Recognition of TsaE by a designed minibinder

A phenylalanine set in a helix among acidic residues marked the binding site on TsaE, a bacterial protein of tRNA threonylcarbamoyladenosine biosynthesis. A 71-residue minibinder was varied against this site, and each mutant was compared with the reference, the best design up to that point. All structures and binding changes came from a computer model's assessment of each interface, and none was measured.

Target sequence: MTGILCSKGVLLQLTFSPEETERLGFELCASISKPVVVALTGDLGVGKTVFARGIAKGLGVDGRISSPSFVIMKNYKGRLPVYHIDLYRVFSLEDVPFIEDIMNSDGVVIIEWAERILDVLPEKRIDVRIEIAGDNRRRVWINDNRD

Starting binder sequence: MPLSKAEKRARFKEIAAKYASHLVGEMSEEEREFYRRALNGEIDLNEPKPLEGRKFDLMLNILRFAAARVQ

Backbone model:
Amino acid sequence: MTGILCSKGVLLQLTFSPEETERLGFELCASISKPVVVALTGDLGVGKTVFARGIAKGLGVDGRISSPSFVIMKNYKGRLPVYHIDLYRVFSLEDVPFIEDIMNSDGVVIIEWAERILDVLPEKRIDVRIEIAGDNRRRVWINDNRD
Amino acid sequence: MPLSKAEKRARFKEIAAKYASHLVGEMSEEEREFYRRALNGEIDLNEPKPLEGRKFDLMLNILRFAAARVQ
């Protein structure tokens, strides 16, 4: 397996199962020691929640991790606080007036459907785009702009 | 240092008011009653929404966010 991240680099990986996609999220967390926004983009069903689950597990979150969908956000506690946000049902920034405050918070903020709020995402963030690349295949783009 | 139940309630109300206070004058009586009951812990915010409307949706998003912040 090639390295997932390099300093300020773009990494492209193919995955061949949900388990591999989750593992990429898990491995991304090896480099996360401070609060950060992880912006997940991609179509419905591509594996954003699977990747987010990997991140949360890599941070030491125990138990069931599922999409917050209807409730917008779920909290978990790992070695850093984890805020899992799903903007699927959000089409205007006016519907989430708190979003910038949570992005400046004390934890790892994992945002599904982050393309809904591109204009307010912090410049120093991790971007993850997931695309279909075949039946069970996914193309995962990781762009680490924390520095 | 975990917050007590009372401290969580007070913090919840504080966060909710921060984002929702300007909406109160524009809410219907039914929406205000829901807001009041939610602030008092009388509503399960994990249930599907019981009312329709953009102002209600915004208020509900704010309440859910506030609840998540104090867990």

The binder's third helix, including positions 58 to 69, supplied most of the starting interface and placed Phe65 against target Phe98. Lys18 and Tyr19 of the first helix reached target Asp101, and Arg54 contributed from a loop.

1. Tyr19Ile and Arg54Lys replaced a tyrosine that lay against target Pro97 and Phe98 and hydrogen-bonded to Asp101, and an arginine salt-bridged to target Asp95. The predicted outcome was a large loss of binding. No reliable pose emerged. Lysine kept the charge, which casts suspicion on the missing ring and hydroxyl, but neither mutation was tested alone.

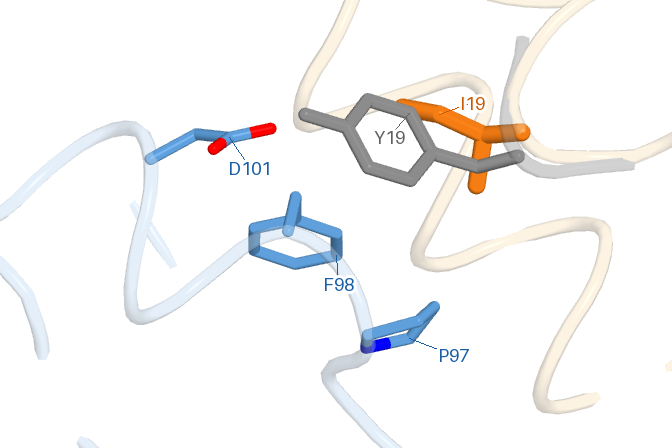
Tyr19Ile is overlaid on the reference pose beside target Pro97, Phe98 and Asp101, with the old side chain gray, the new one orange and target residues blue. Each close-up shows one of several predicted models, with close polar atoms joined by dashes; the description keeps to bonds found in a majority of the models.

2. Glu30Leu changed a second-helix residue with no lasting target contact, and Gln71Arg changed the terminal residue, which grazed target Asn75. The computed call was a large loss of binding. The model could not place the binder with confidence, a result that the sparse original contacts did not explain.

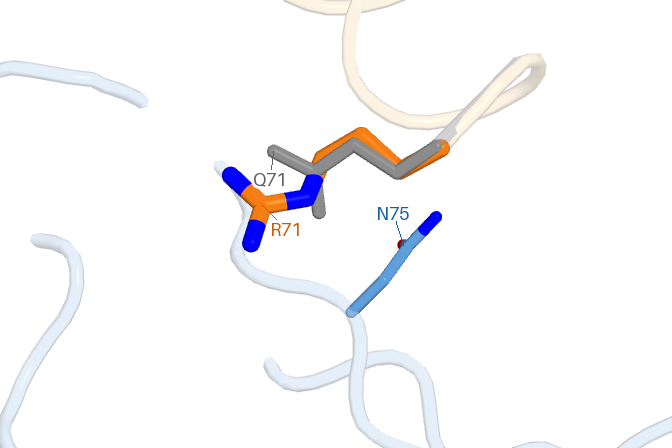
Gln71Arg is overlaid on the reference pose near target Asn75.

3. Lys18Arg altered the salt-bridge partner of target Asp101, while Arg64Gly removed a side chain that rested on target Phe70 and Val71 and hydrogen-bonded to the Phe70 backbone. Versus the reference, the mutant was predicted to bind far worse. Its pose was uncertain. Glycine may have both given up those contacts and loosened the helix.

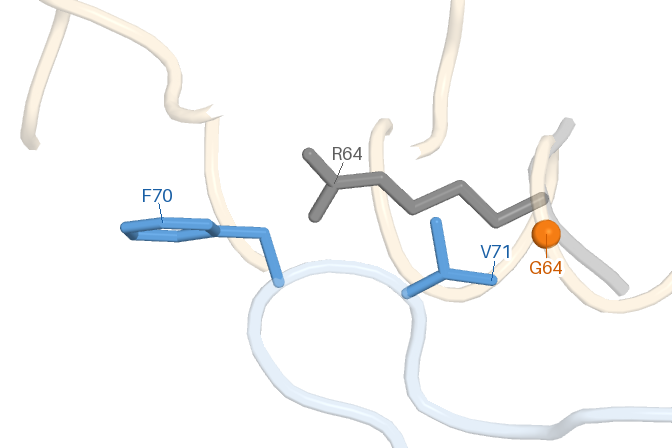
Arg64Gly is shown with target Phe70 and Val71.

4. Arg54Ser and Asn61Gly changed two partners of target Asp95: the arginine paired with its charge, and the asparagine hydrogen-bonded to its backbone while touching target Ile72. Modelled with TsaE, the mutant seemed a much weaker binder. It had no dependable pose, perhaps because two polar anchors went at once.

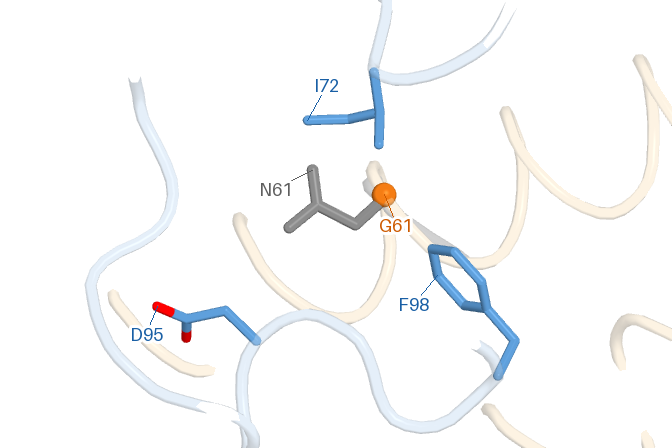
Asn61Gly is overlaid on the reference pose among target Ile72, Asp95 and Phe98.

5. Tyr19Leu and Arg64Gln replaced the ring beside target Pro97, Phe98 and Asp101 and the arginine on target Phe70 and Val71. Predicted affinity stood below that of the reference. The binder adopted a different pose, with Leu19 against target Phe98 and Asp101 and Gln64 just brushing target Asn75. Neither preserved its predecessor's hydrogen bond, and those bonds may have helped set the orientation.

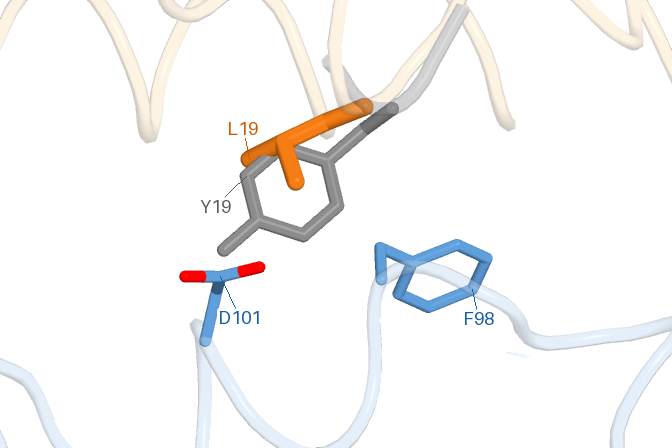
Tyr19Leu is shown near target Phe98 and Asp101, with the old binder overlaid on the new pose.

6. Ile62Phe and Arg64Tyr put aromatic rings where isoleucine had met target Pro97 and arginine had met target Phe70 and Val71. The computed outcome was a steep loss of binding. No trustworthy complex resulted, possibly because rigid rings fitted poorly in places held by a compact side chain and a flexible one.

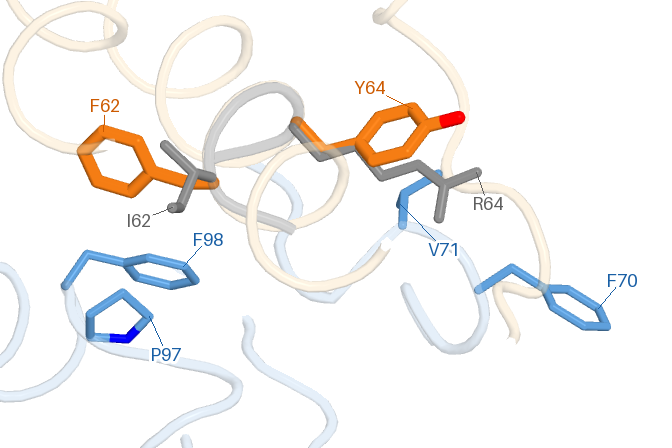
Ile62Phe and Arg64Tyr are overlaid on the reference pose by target Phe70, Val71, Pro97 and Phe98.

7. Asn61Met removed the amide bonded to the backbone of target Asp95, and Ile62Lys put a charge at the contact with target Pro97. The prediction was a large loss of binding. The pose was unresolved. Exchanging polar and nonpolar character at these neighbouring positions probably mismatched at least one with its partner.

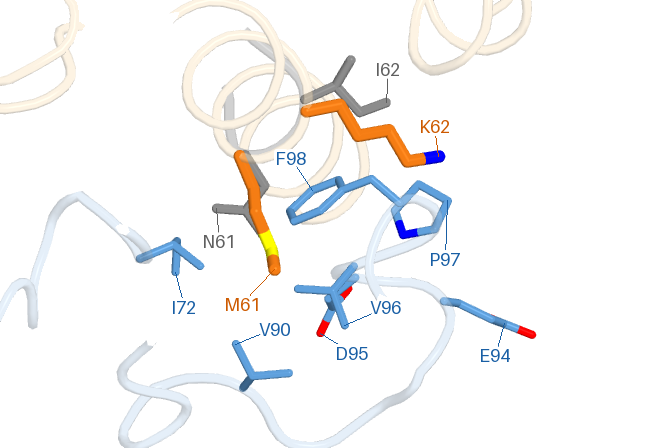
Asn61Met and Ile62Lys are overlaid on the reference pose near target Ile72, Asp95, Pro97 and Phe98.

8. Phe65Tyr added a hydroxyl to the ring lodged among target Met73, Phe98 and Ile102, and Arg69Glu reversed the charge of a residue touching target Ile102. The mutant was expected to bind far worse than the reference. It could not be placed reliably. Burying a hydroxyl or bringing a carboxylate toward an acidic site could each have been costly.

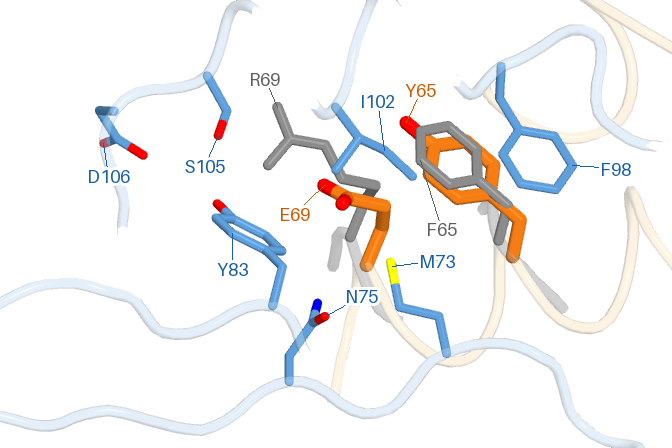
Phe65Tyr and Arg69Glu are shown with target Met73, Tyr83, Phe98, Ile102 and Asp106.

9. Leu45Tyr enlarged a loop residue that skimmed target Val71, and Arg64Phe replaced the arginine on target Phe70 and Val71. In the model, this mutant appeared much weaker as a binder. Its position was uncertain. Phenylalanine could not donate arginine's hydrogen bond, although the loop mutation may also have mattered.

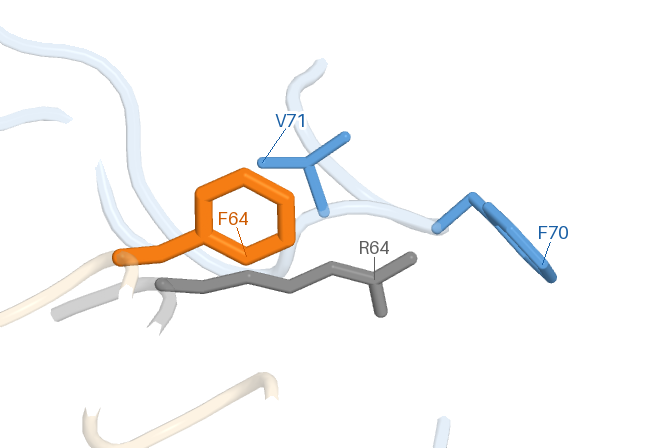
Arg64Phe is shown beside target Phe70 and Val71.

10. Arg54Pro removed the salt bridge to target Asp95, and Asn61His put a ring in place of the amide that met target Ile72 and the Asp95 backbone. Computed affinity fell far below that of the reference. No pose was convincing. Proline may have reshaped the loop, or histidine may have been too bulky for the original hydrogen bond.

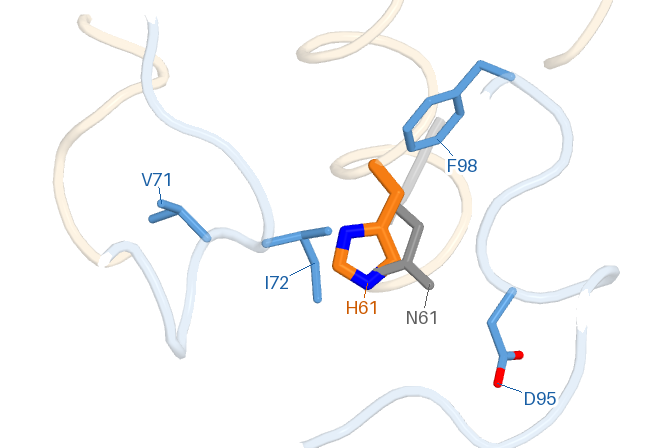
Asn61His is shown among target Val71, Ile72, Asp95 and Phe98.

11. Phe34Thr changed a second-helix residue without a persistent target contact, and Leu58Thr shortened a side chain lying against target Asp95 and Pro97. The predicted outcome was a gain in binding, and both mutations entered the reference. Thr58 kept that packing and added a hydrogen bond to the backbone of target Glu94, while Thr34 stayed out of the interface. Binder Pro48 and Ile62 gained contacts with target Phe70 and Phe98, respectively, and binder Arg64 lost its hydrogen bond. A small hydroxyl-bearing residue plausibly suited this acidic edge better than leucine, though an indirect effect of Thr34 remained possible.

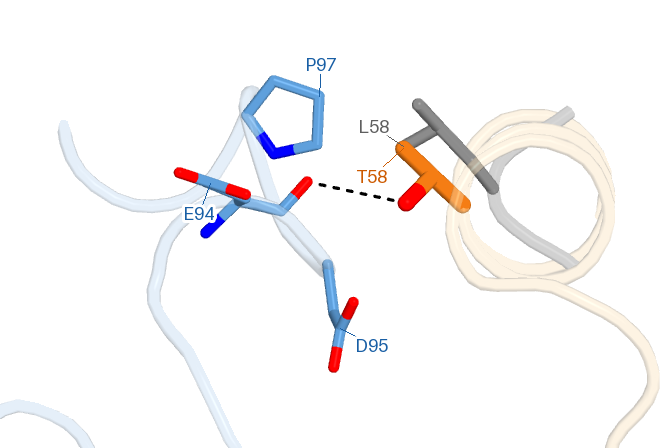
Leu58Thr is shown with target Glu94, Asp95 and Pro97.

12. Glu47Ser altered a loop residue in glancing contact with target Phe70, and Ile62Ala trimmed the side chain covering target Pro97 and Phe98. The computed call against the new reference was a large loss of binding. The model gave no secure placement. Alanine was probably too small to cover that nonpolar patch.

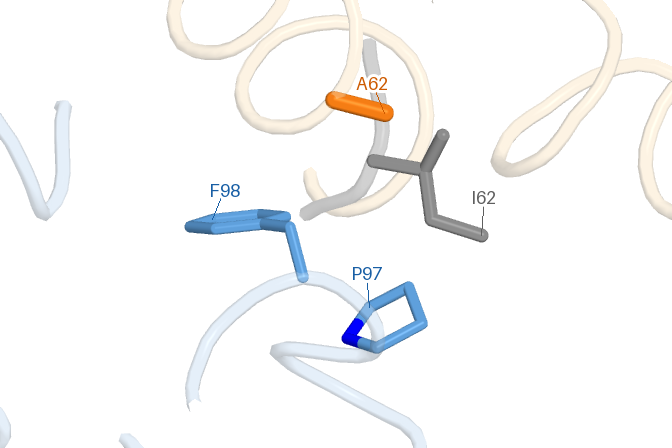
Ile62Ala is shown beside target Pro97 and Phe98.

13. Arg54His and Arg69Lys replaced two arginines, the first now salt-bridged to target Glu94 and the second resting on target Met73 and Ile102. Versus the reference, the mutant was predicted to bind worse. His54 made a hydrogen bond in place of the salt bridge, and Lys69 retained only target Met73. Either reduced interaction could have accounted for the decline.

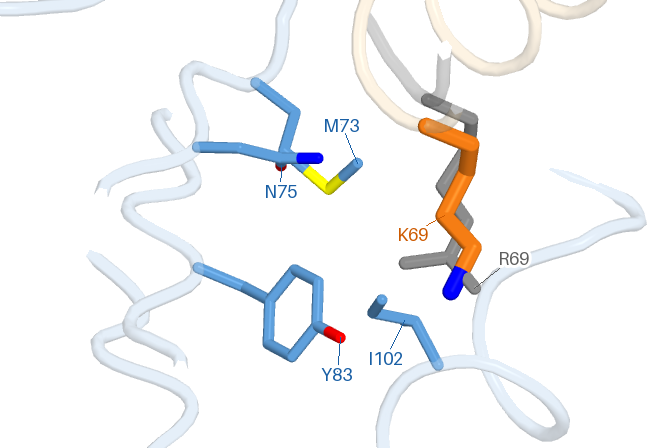
Arg69Lys is shown with target Met73, Asn75, Tyr83 and Ile102.

14. Arg64His changed a residue packed against target Val71, and Phe65Val removed the ring among target Met73, Phe98 and Ile102. The modelled mutant seemed a far weaker binder. Both new residues kept those partners, but binder Pro48 lost target Phe70 and binder Arg69 lost target Met73. Valine may have touched the same residues without filling the space between them.

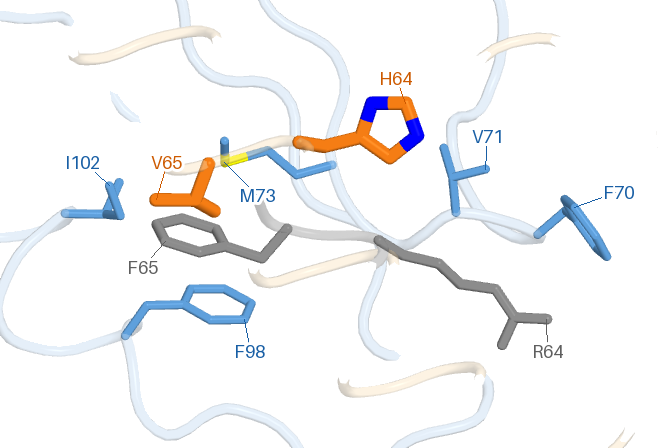
Phe65Val and Arg64His are shown with target Phe70, Val71, Met73, Phe98 and Ile102.

15. Tyr19Ser removed the ring spanning target Pro97, Phe98 and Asp101, and Pro48Arg replaced the loop proline against target Phe70. Expected affinity stood far below that of the reference. No reliable pose was found. Serine was probably too short to reproduce tyrosine's packing and hydrogen bond, and the loop may have lost useful rigidity.

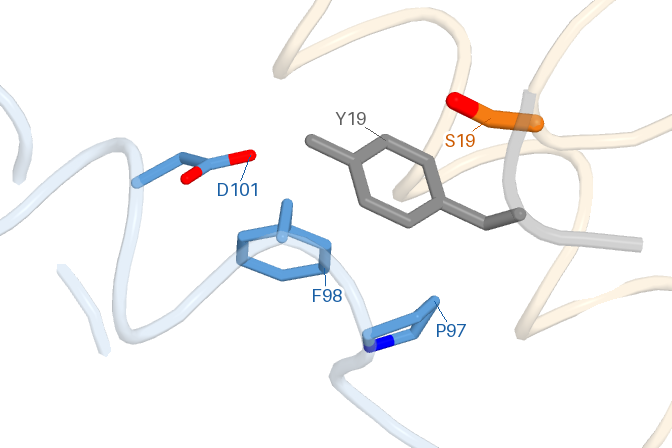
Tyr19Ser is shown near target Pro97, Phe98 and Asp101.

16. Lys55Pro changed a residue at the start of the third helix with no steady target partner, and Arg69Met replaced the arginine on target Met73 and Ile102. The computed outcome was a gain in binding, and both mutations were carried forward. Met69 kept those contacts and added target Tyr83, suggesting that a flexible, uncharged chain suited this hydrophobic patch. Pro55 did not engage the target but may have steadied the start of the helix. Binder Leu51 also met target Arg89, and binder Arg64 regained its hydrogen bond to the target Phe70 backbone.

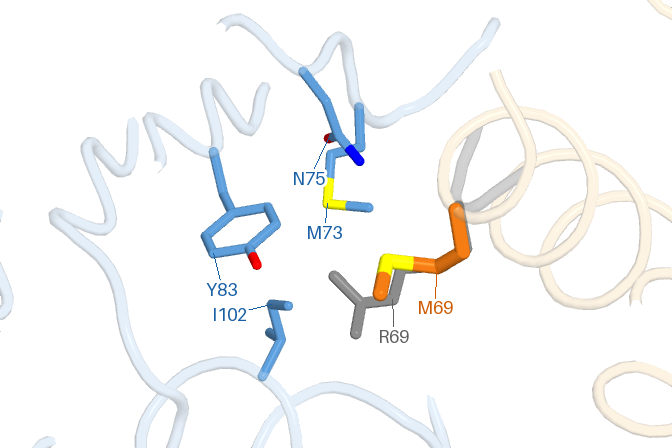
Arg69Met is shown with target Met73, Asn75, Tyr83 and Ile102.

17. Glu31Asp shortened a second-helix residue outside the interface. Ala68Ser added a hydroxyl to a residue that touched target Met73 and hydrogen-bonded through its backbone to target Asn75. The prediction was no real change in binding, and the reference was retained. Ser68 kept the backbone bond but lost the packing, which therefore seemed to contribute little.

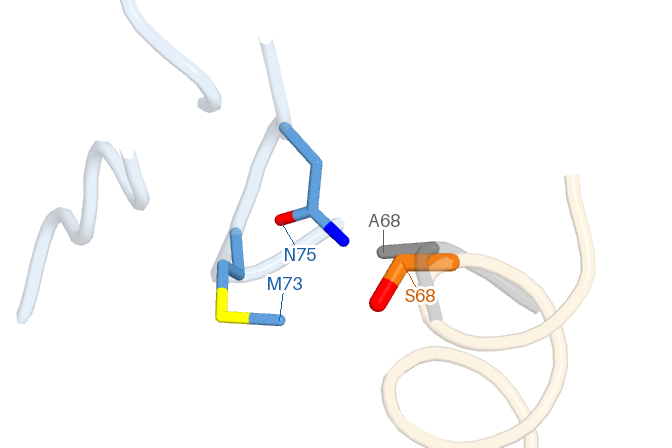
Ala68Ser is shown beside target Met73 and Asn75.

18. Lys49Leu replaced a loop residue whose backbone hydrogen-bonded to target Arg89, and Ala68Ser again changed the residue by target Met73 and Asn75. Predicted affinity stood about level with that of the reference, and neither mutation was kept. Ser68 behaved as before, while binder positions 49 and 51 both lost contact with target Arg89, implying that these contacts were peripheral.

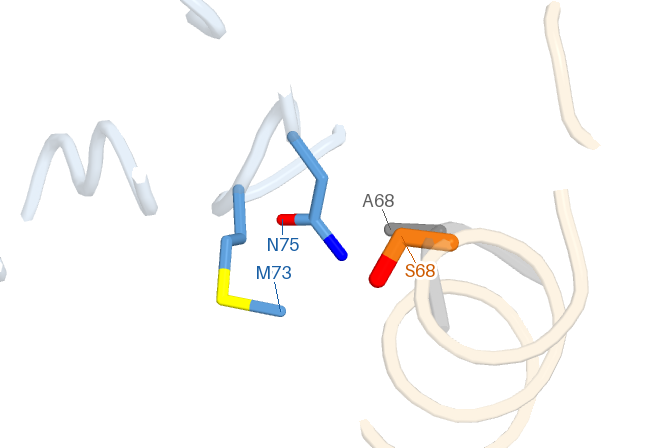
Ala68Ser is shown in this mutant with target Met73 and Asn75.

The best design was mutant 16, which carried Phe34Thr, Lys55Pro, Leu58Thr and Arg69Met. It was predicted to bind far better than the starting design, and its interface was modelled with confidence.

Final binder sequence: MPLSKAEKRARFKEIAAKYASHLVGEMSEEERETYRRALNGEIDLNEPKPLEGRPFDTMLNILRFAAAMVQ

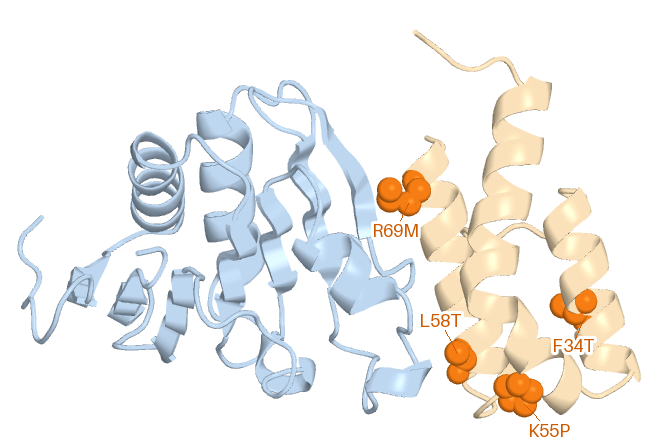
The final complex is shown with the target pale blue, the binder pale orange and the side chains that differ from the start as orange spheres.

The predictions favored a hydrophobic centre bordered by polar anchors, although the paired mutations left each position's share a matter of inference. At the centre, the binder did best with phenylalanine at 65 against target Met73, Phe98 and Ile102, a medium aliphatic residue at 62 on target Pro97, and methionine at 69 reaching target Tyr83. Binder Tyr19 joined centre to border by packing on target Pro97 and Phe98 while hydrogen-bonding to Asp101.

Along the border, the preferred design paired binder Lys18 and Arg54 with target Asp101 and Glu94. It used small polar residues at 58 and 61, threonine and asparagine, both hydrogen-bonded to target Asp95 in the final model, and kept Arg64 on the target's Phe70 loop. Positions 31, 49 and 68 tolerated the changes tried. The predictions disfavored mutants that shrank binder Tyr19, Ile62 or Phe65, put a ring or a charge at 62, combined a hydroxyl at 65 with an acid at 69, or replaced Arg54, Asn61 or Arg64.